The target is the sulfur carrier protein ThiS from Actinomycetes.

Target sequence: MTATVNGEAYAPRDGETVLDLVAARLGRPLGPDGQPLDGGRLGVAVAVDRAVVPRGSWSRTALADGQHIDIVTAVQGG

Starting nanobody, numbered sequentially along the chain like the target: QVQLQESGGGLVQAGGSLRLSCAASGSVSSNYRVTWYRQAPGKQREWVATMTILGILFYASSVEGRFTLSRDNAKNTVYLQMNSLKPEDTAVYYCNLLRGGAEYWGQGTQVTVSS

Backbone model:
């Protein structure tokens, strides 16, 4: 059984975390605190099984088969 | 327990090349993220380059096109090839390994680029 990311099947790799998934999906380098190393804004939020994973926790939140992962854009006002 | 050993630093003239190595030993698989940072005297530590757990490569704009990451899984070693070196690349270079939330640092290796 795989996980899902935004409703699509995804096979987590051994040792992969939310940080790794977000960095790969956005094509942006992230530090251990989830902040973009390239200096821009990130603009996304993550939930695993409908629970928000704070940015500071991404590097220690392991991916696992059976999880439902949602990566959503944060819309700025306007 | 993971130990990191950096090597390959030294003194080089501007325009020259060096290859830094970050060798991981101990109970570690090849599934880890490696990030190189550098710190010049009196400055904050600066991100240089990252190889993600998926093998995706990212470079800081100041080094892109001049520095290249590669990995030798048989030796459990990541390399940073540094070409066209400039005096502003002078710093202590550190490798950082991250896997499953565990973070490890090497001791640093000095790179000095003279004009």
């Amino acid at each position: 059984m795989t996980a899902t990311v935004n409703g699509e099947a995804y096979a987590p790799r051994d040792g992969e975390t939310v940080l790794d998934l977000v960095a790969a999906r956005l094509g942006r380098p992230l530090g251990p605190d989830g902040q973009p190393l390239d200096g821009g804004r990130l603009g996304v939020a993550v939930a695993v099984d409908r629970a928000v994973v704070p940015r500071g926790s991404w590097s220690r939140t392991a991916l696992a088969d059976g999880q439902h992962i949602d990566i959503v854009t944060a819309v700025q006002g306007g | 327990q993971v130990q990191l050993q950096e090597s390959g630093g030294g003194l080089v003239q501007a325009g020259g090349s060096l290859r830094l190595s970050c060798a991981a030993s101990g109970s570690v698989s090849s599934n880890y993220r490696v990030t190189w940072y550098r710190q010049a005297p009196g400055k904050q530590r600066e991100w240089v380059a990252t190889m993600t757990i998926l093998g995706i490569l990212f470079y800081a704009s100041s080094v892109e096109g001049r520095f290249t990451l590669s990995r030798d899984n048989a030796k459990n070693t990541v390399y940073l090839q540094m070409n066209s070196l400039k005096p502003e690349d002078t710093a202590v270079y550190y490798c950082n390994l991250l896997r499953g939330g565990a973070e490890y640092w090497g001791q640093g290796t000095q790179v000095t680029v003279s004009s």

All the structures and outcomes here are computed predictions, and none has been tested at the bench.

## Positions 31 and 58

The first variant changes N to G at position 31 in CDR1 and F to W at position 58 in CDR2, and it ranks about the same as the starting design. Glycine gives up N31's hydrogen bond to the backbone of target D14. Tryptophan covers the target's G27, R28 and P29, as F58 does, and also reaches A23, while the binder's G101 loses its backbone hydrogen bond to target S59. Gains and losses may simply cancel, and the starting design remains the parent sequence.

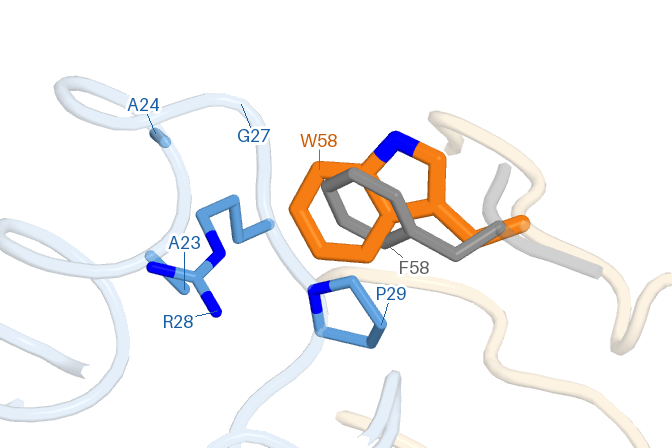
F to W at binder position 58, with the old side chain in gray, the new one in orange, and target A23, A24, G27, R28 and P29 in blue. Only one of the repeated predictions is pictured each time, with dashes for its possible hydrogen bonds; the text goes by what most predictions agree on, which may be fewer bonds.

## Position 33

With R to E at position 33 in CDR1, the design ranks better. The arginine lies against target L19, whereas the glutamate sits near target D20, a like charge that should be unfavorable. Elsewhere, the binder's N31 gains a hydrogen bond to target D14, W47 reaches D38, and L54 meets E16. The local contacts do not explain the gain, so I suspect that removing the long arginine lets the neighbors settle. This variant becomes the parent sequence.

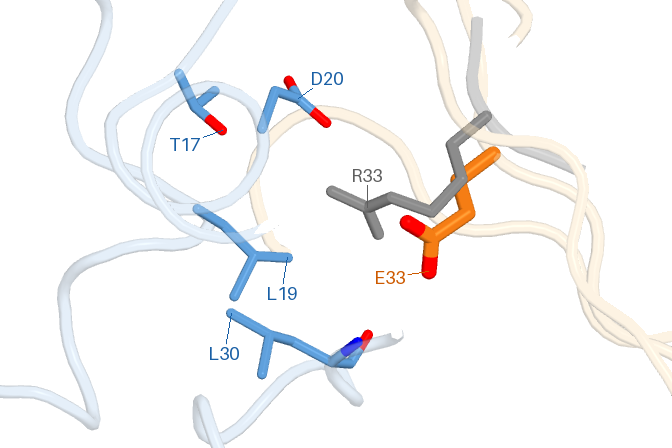
R to E at binder position 33, with target T17, L19, D20 and L30.

## Position 54

Changing L to H at position 54 in CDR2 gives a variant that ranks far worse. Leucine rests against target R13 and E16. Histidine keeps both, adds D20, and hydrogen bonds to the target's Y10 and E16, but the binder's N31 loses a hydrogen bond to D14 and I53 comes away from G15. Perhaps, in this background, accommodating the ring disturbs its neighbors. Extra hydrogen bonds do not guarantee a better design, and the parent sequence stays.

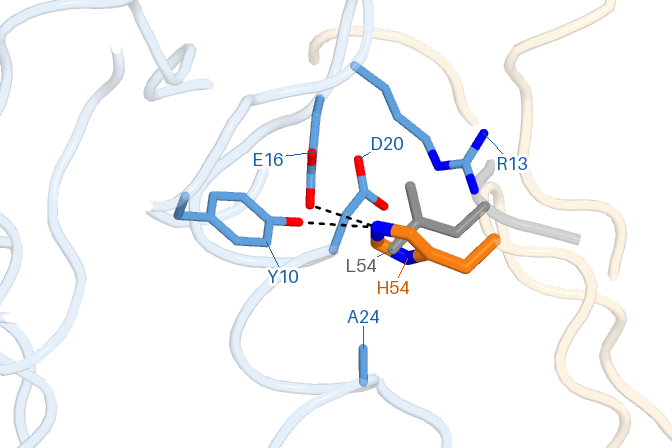
L to H at binder position 54, with target Y10, R13, E16, D20 and A24.

## Positions 35 and 54

This variant combines T to W at position 35 in CDR1 with L to W at position 54, and it ranks far worse. In the parent sequence, T35 grazes target L37 and L54 lies against R13 and E16. The variant has no reliable predicted placement, so there are no new contacts to read. Either large indole could crowd the interface, and both mutations are dropped.

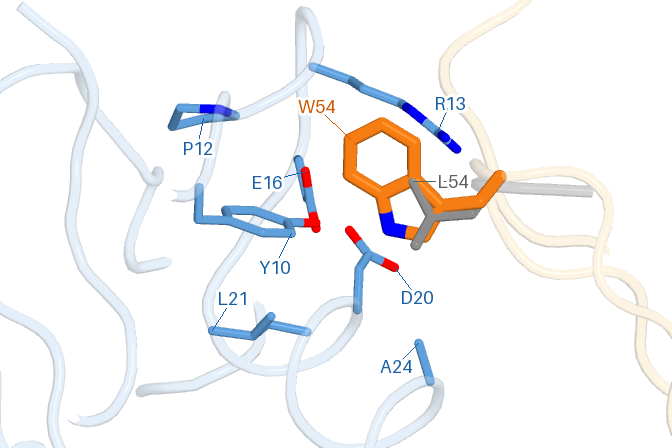
L to W at binder position 54, with the variant overlaid on the parent's pose beside target Y10, P12, R13, E16, D20, L21 and A24.

## Positions 99 and 101

Two CDR3 mutations, R to E at position 99 and G to P at position 101, together rank far worse. In this parent sequence R99 only brushes target G15, while G101 makes a backbone hydrogen bond with target S59. The variant cannot be placed with confidence. Glutamate would put negative charge near target D14, and proline stiffens the loop and removes its backbone NH, so either could be responsible. Neither is kept.

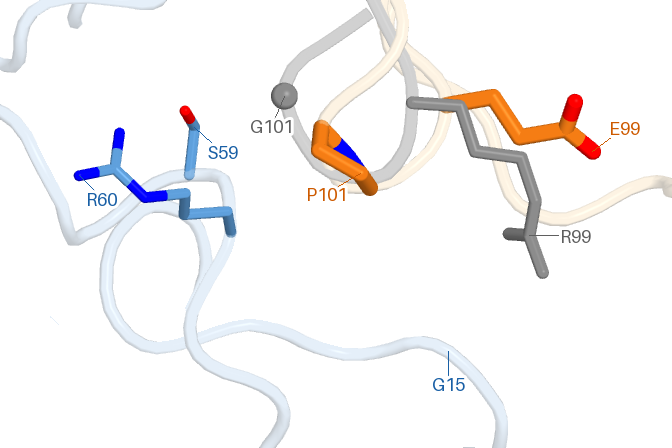
R to E at binder position 99 and G to P at position 101, with target G15, S59 and R60.

## Positions 53 and 100

The variant with I to F at position 53 in CDR2 and G to A at position 100 in CDR3 ranks better. Isoleucine touches target G15 and D20, and phenylalanine extends that coverage to R13 and E16. A100, like the glycine, makes only glancing contact. The binder's R99 gains a hydrogen bond to the backbone of target D14 and T50 meets P29, although N31 loses its bonds to D14 and L54 leaves E16.

A flat ring plausibly suits the exposed backbone and side-chain stems of this target loop, and alanine may steady CDR3, but their contributions cannot be separated. Both enter the parent sequence.

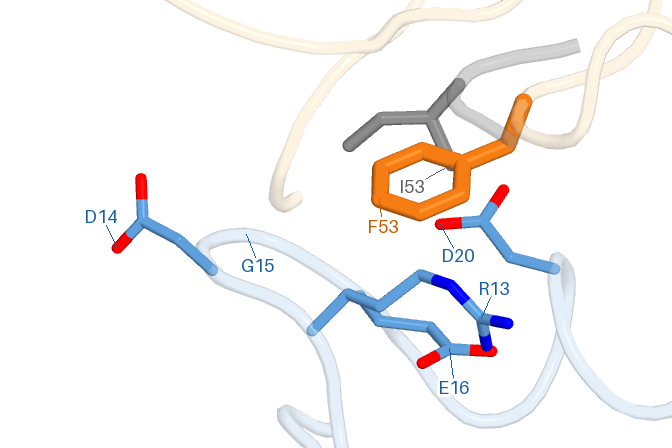
I to F at binder position 53, with target R13, D14, G15, E16 and D20.

## Positions 50 and 101

Pairing T to L at position 50 in CDR2 with G to F at position 101 ranks far worse. T50 normally sits against target P29, and G101 approaches S59 backbone to backbone. No dependable pose emerges for the variant. Both mutations add bulk where the chains already meet, so crowding is a reasonable guess, and both are discarded.

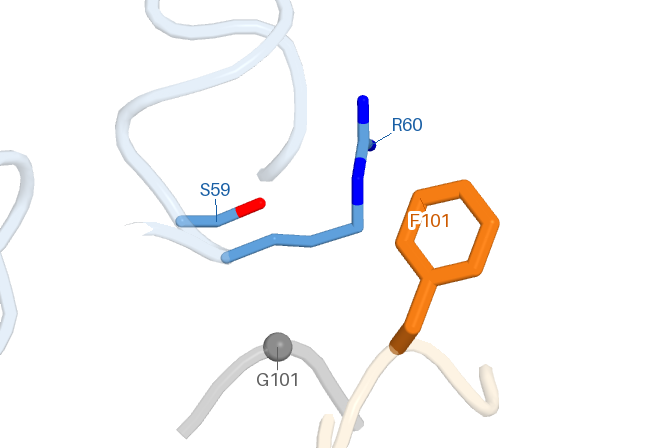
G to F at binder position 101, with target S59 and R60.

## Positions 58 and 98

With F to V at position 58 and L to Q at position 98 in CDR3, the design ranks far worse and is set aside. F58 spans target G27, R28 and P29, and L98 leans on P32. The variant's position on the target is uncertain. Proline rings make good partners for aromatic and aliphatic groups, so shrinking one partner and making the other polar probably costs useful nonpolar contact.

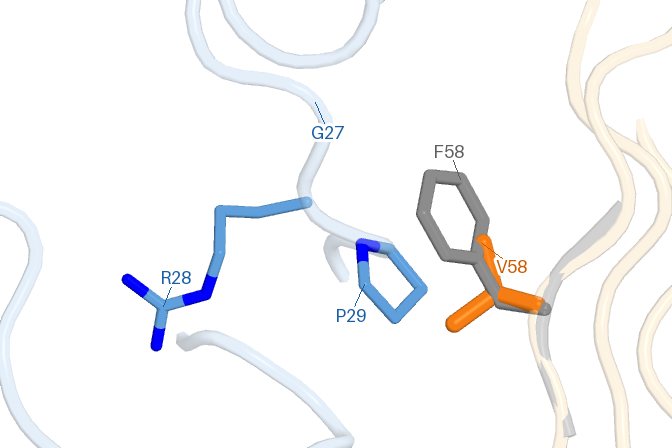
F to V at binder position 58, with the variant overlaid on the parent's pose beside target G27, R28 and P29.

## Positions 30 and 99

Next come S to Y at position 30 in CDR1 and R to G at position 99, which together rank far worse. Neither residue at position 30 makes consistent contact with the target. R99, however, both hydrogen bonds to the backbone of target D14 and forms a salt bridge with its side chain, and glycine offers neither. That loss is the likelier cause, and a new contact between the binder's L98 and target L19 does not make up for it. The parent sequence is unchanged.

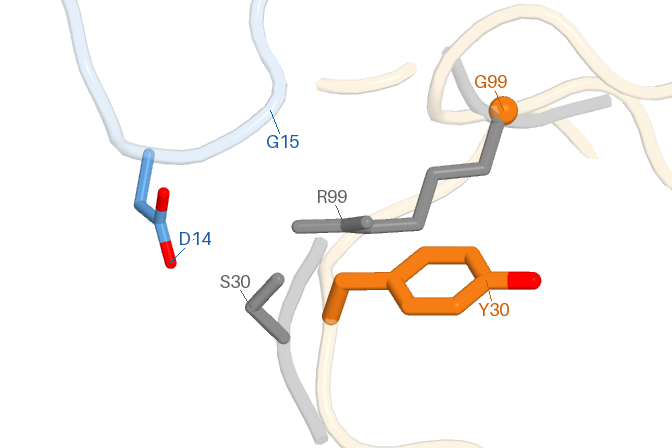
R to G at binder position 99 and S to Y at position 30, with target D14 and G15.

## Positions 54 and 100

L to V at position 54, together with A to D at position 100, ranks far worse. In this parent sequence L54 bridges target R13 and A24, but the shorter valine reaches only R13. D100 merely skims the target's G15, T17, S59 and R60, and the binder's R99 loses both its hydrogen bond and its salt bridge to D14. An adjacent carboxylate could compete for that arginine, though the shorter side chain at 54 may also matter. Neither mutation is retained.

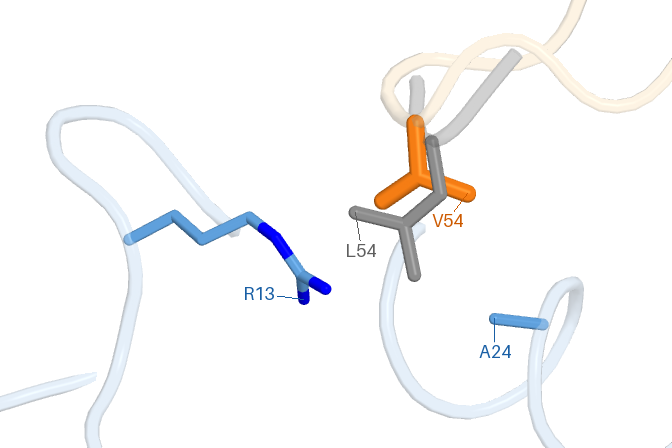
L to V at binder position 54, with target R13 and A24.

## Position 100

On its own, A to S at position 100 ranks about the same. Alanine lightly touches target G15, T17 and S59, while serine hydrogen bonds to the backbone of G15. The new bond may only repay the cost of taking the hydroxyl out of water. Either small residue seems acceptable, and the parent sequence keeps alanine.

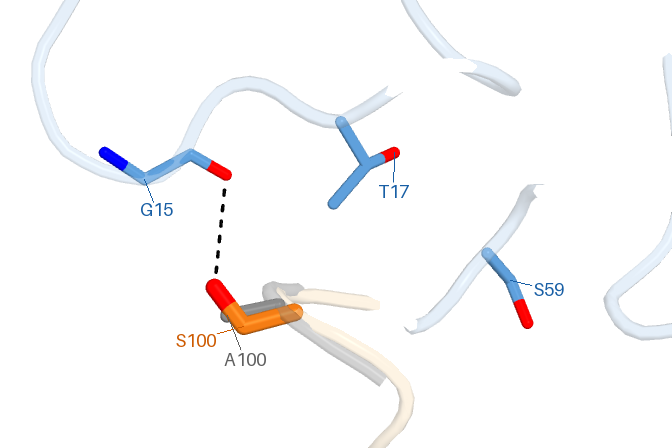
A to S at binder position 100, with target G15, T17 and S59.

## Positions 58 and 101

A variant carrying F to L at position 58 and G to L at position 101 ranks far worse. It removes the ring that covers target G27, R28 and P29, and puts a branched side chain where the binder's backbone bonds to S59. With no trustworthy pose, I cannot tell whether lost aromatic contact or added bulk matters more. The parent sequence stands.

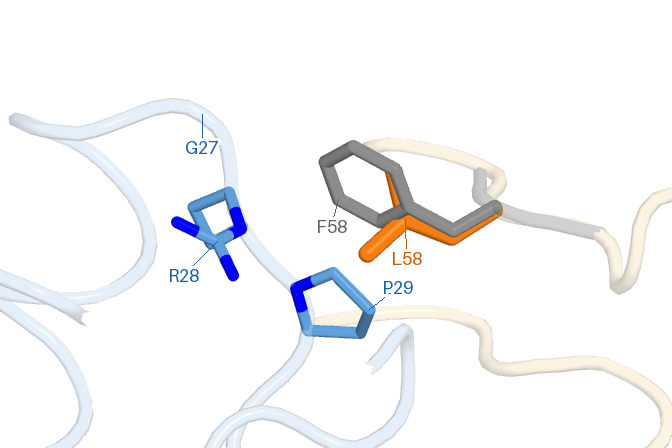
F to L at binder position 58, with the variant overlaid on the parent's pose beside target G27, R28 and P29.

## Positions 33 and 98

Changing E to V at position 33 and L to I at position 98 ranks far worse. E33 grazes target L19 and L30, whereas valine just reaches D20, and isoleucine preserves the contact with target P32. The backbone of target D14 loses its hydrogen bond from the binder's R99 and gains one from N31. These modest shifts hardly explain so large a drop, though branching close to the backbone could alter either loop. Both mutations are left behind.

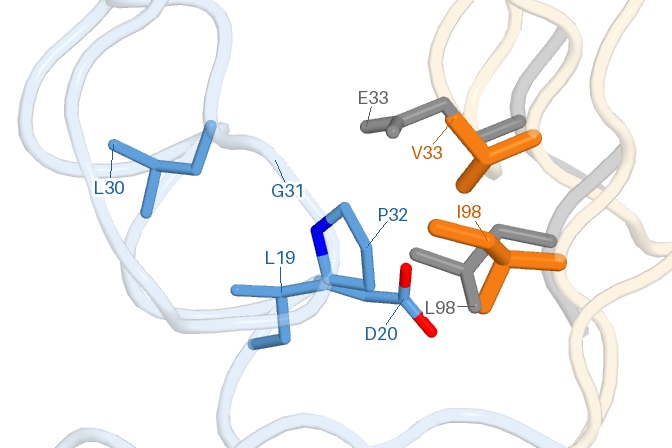
L to I at binder position 98 and E to V at position 33, with target L19, D20, L30, G31 and P32.

## Positions 53 and 58

This variant has F to L at position 53 and F to Y at position 58, and it ranks far worse. Leucine holds on to target R13 and D20 but gives up G15 and E16. Tyrosine keeps F58's contacts and adds hydrogen bonds to the backbone of target G27 and R28. Meanwhile, the binder's I56 leaves A24 and R99 loses its backbone bond to D14. Reduced coverage at 53 is my main suspect, although the tyrosine could also shift the fit. Both phenylalanines stay.

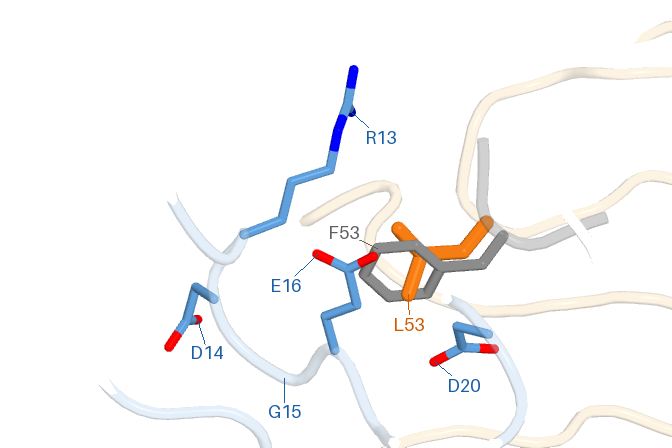
F to L at binder position 53, with target R13, D14, G15, E16 and D20.

## Position 54

The single mutation L to T at position 54 ranks far worse. Leucine sits firmly against target R13 and A24, and threonine scarcely reaches either. The binder's I56 also comes off A24, and N31 replaces R99 in bonding to the backbone of target D14. Taken with the valine variant, this suggests that a short, branched side chain cannot span the site. The parent sequence keeps L54.

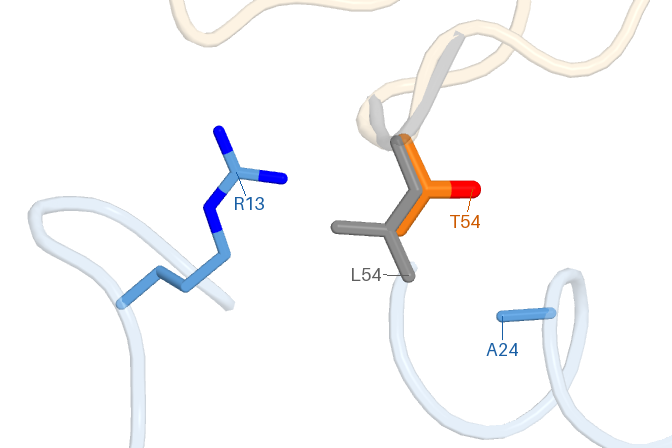
L to T at binder position 54, with target R13 and A24.

## Positions 35 and 101

With T to I at position 35 and G to S at position 101, the variant ranks worse and is not adopted. Isoleucine makes fuller contact with target L37 than threonine does. Serine lies against target R60, but the backbone bond to S59 disappears, as do the binder's R99 links to D14 and I56 contact with A24. Even a small side chain at 101 may displace CDR3, though that mutation is never tested alone.

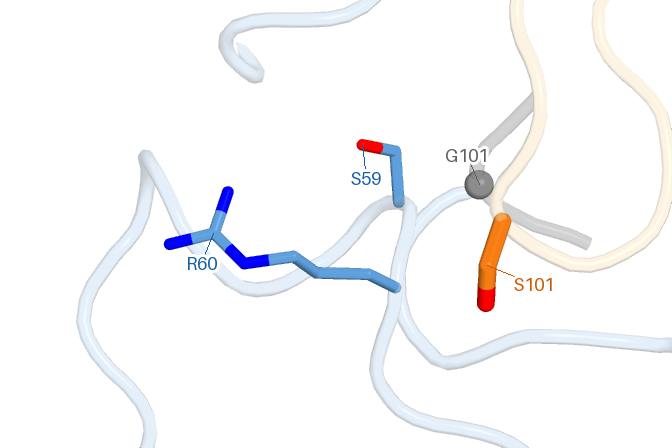
G to S at binder position 101, with target S59 and R60.

## Positions 33 and 54

Combining E to Q at position 33 with L to H at position 54 ranks better. Where glutamate only grazes target L19 and L30, glutamine hydrogen bonds to the backbone of L30. Its amide can donate a hydrogen bond and carries no charge to oppose target D20. Histidine preserves leucine's contacts with target R13 and A24 and adds a hydrogen bond to E16.

The same histidine ranked far worse earlier, when the binder had E33, I53 and G100. Its effect apparently depends on its surroundings, or the glutamine outweighs its cost. The pair goes into the parent sequence.

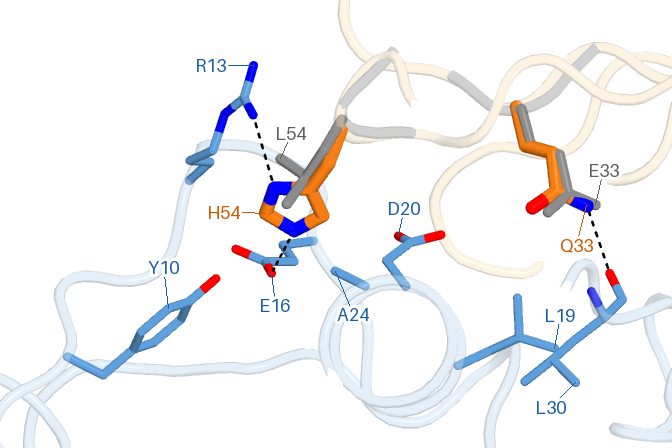
L to H at binder position 54 and E to Q at position 33, with target Y10, R13, E16, L19, D20, A24 and L30.

## Positions 53 and 99

F to G at position 53 with R to S at position 99 ranks far worse. Glycine retains only a trace of the ring's contact with target R13 and D20, and serine loses the arginine's hold on D14. The binder's N31 picks up hydrogen bonds to target G15 and D20, evidently too little to replace two large side chains on this loop. The variant is dropped.

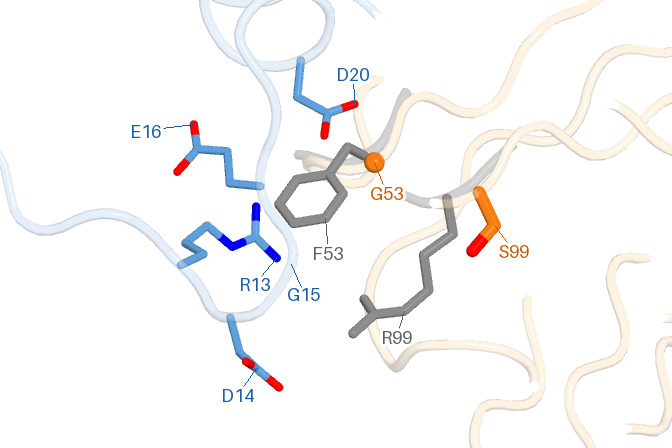
F to G at binder position 53 and R to S at position 99, with target R13, D14, G15, E16 and D20.

## Positions 99 and 101

The variant with R to T at position 99 and G to F at position 101 ranks far worse, and the parent sequence is retained. R99 and G101 tie CDR3 to target D14 and S59, respectively, and with both replaced the prediction finds no convincing arrangement. Threonine cannot form the salt bridge, and phenylalanine probably obstructs the close backbone approach.

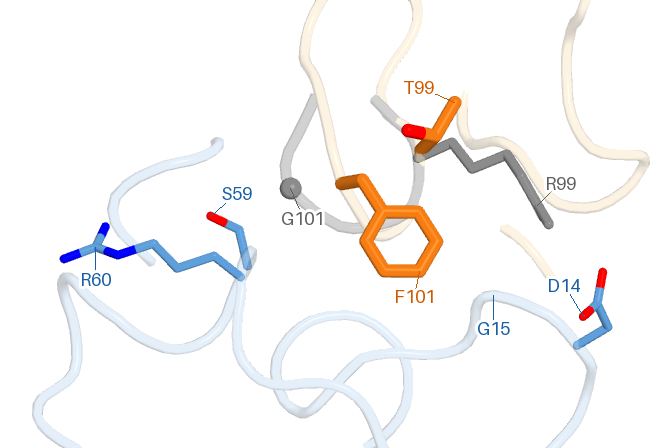
R to T at binder position 99 and G to F at position 101, with the variant overlaid on the parent's pose beside target D14, G15, S59 and R60.

## What this target wants

The best design overall carries Q33, F53, H54 and A100. It ranks far better than the starting nanobody, and its interface is predicted with confidence.

Final sequence: QVQLQESGGGLVQAGGSLRLSCAASGSVSSNYQVTWYRQAPGKQREWVATMTFHGILFYASSVEGRFTLSRDNAKNTVYLQMNSLKPEDTAVYYCNLLRAGAEYWGQGTQVTVSS

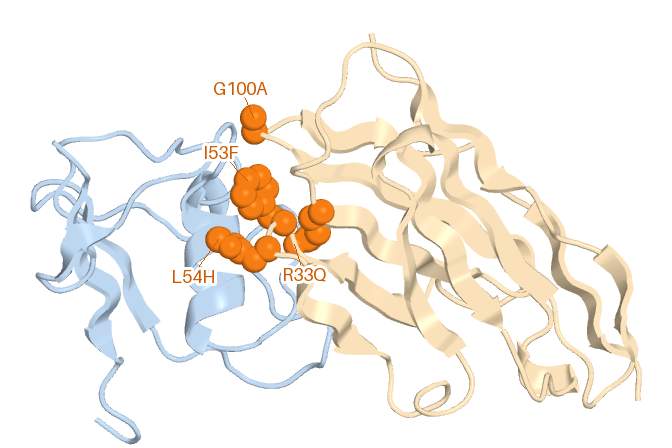
The whole final complex, with the target in pale blue, the binder in pale orange, and side chains that differ from the start as orange spheres.

The predictions favor broad coverage from CDR2. Binder position 53 does best with a phenylalanine across target R13, G15, E16 and D20. Position 54 needs enough length to reach target R13 and A24, supplied by leucine or, in the final background, histidine. An aromatic ring at 58 covers target G27 through P29, supported by the binder's W47 and T50 at P29 and I56 at A24. The binder's L98 and E103 lie against target P32.

The favored polar contacts are specific: glutamine at binder position 33 for the backbone of target L30, arginine at 99 for D14, and glycine at 101 for the backbone of S59. A small, neutral alanine or serine suits position 100.

The predictions argue against short branched residues at 54, smaller side chains at 53 or 58, an acid at 100, and any of the tested replacements for R99 or G101. Most of that evidence comes from paired mutations, so individual assignments remain tentative. Throughout, an added hydrogen bond seems worthwhile only when the surrounding contacts survive it.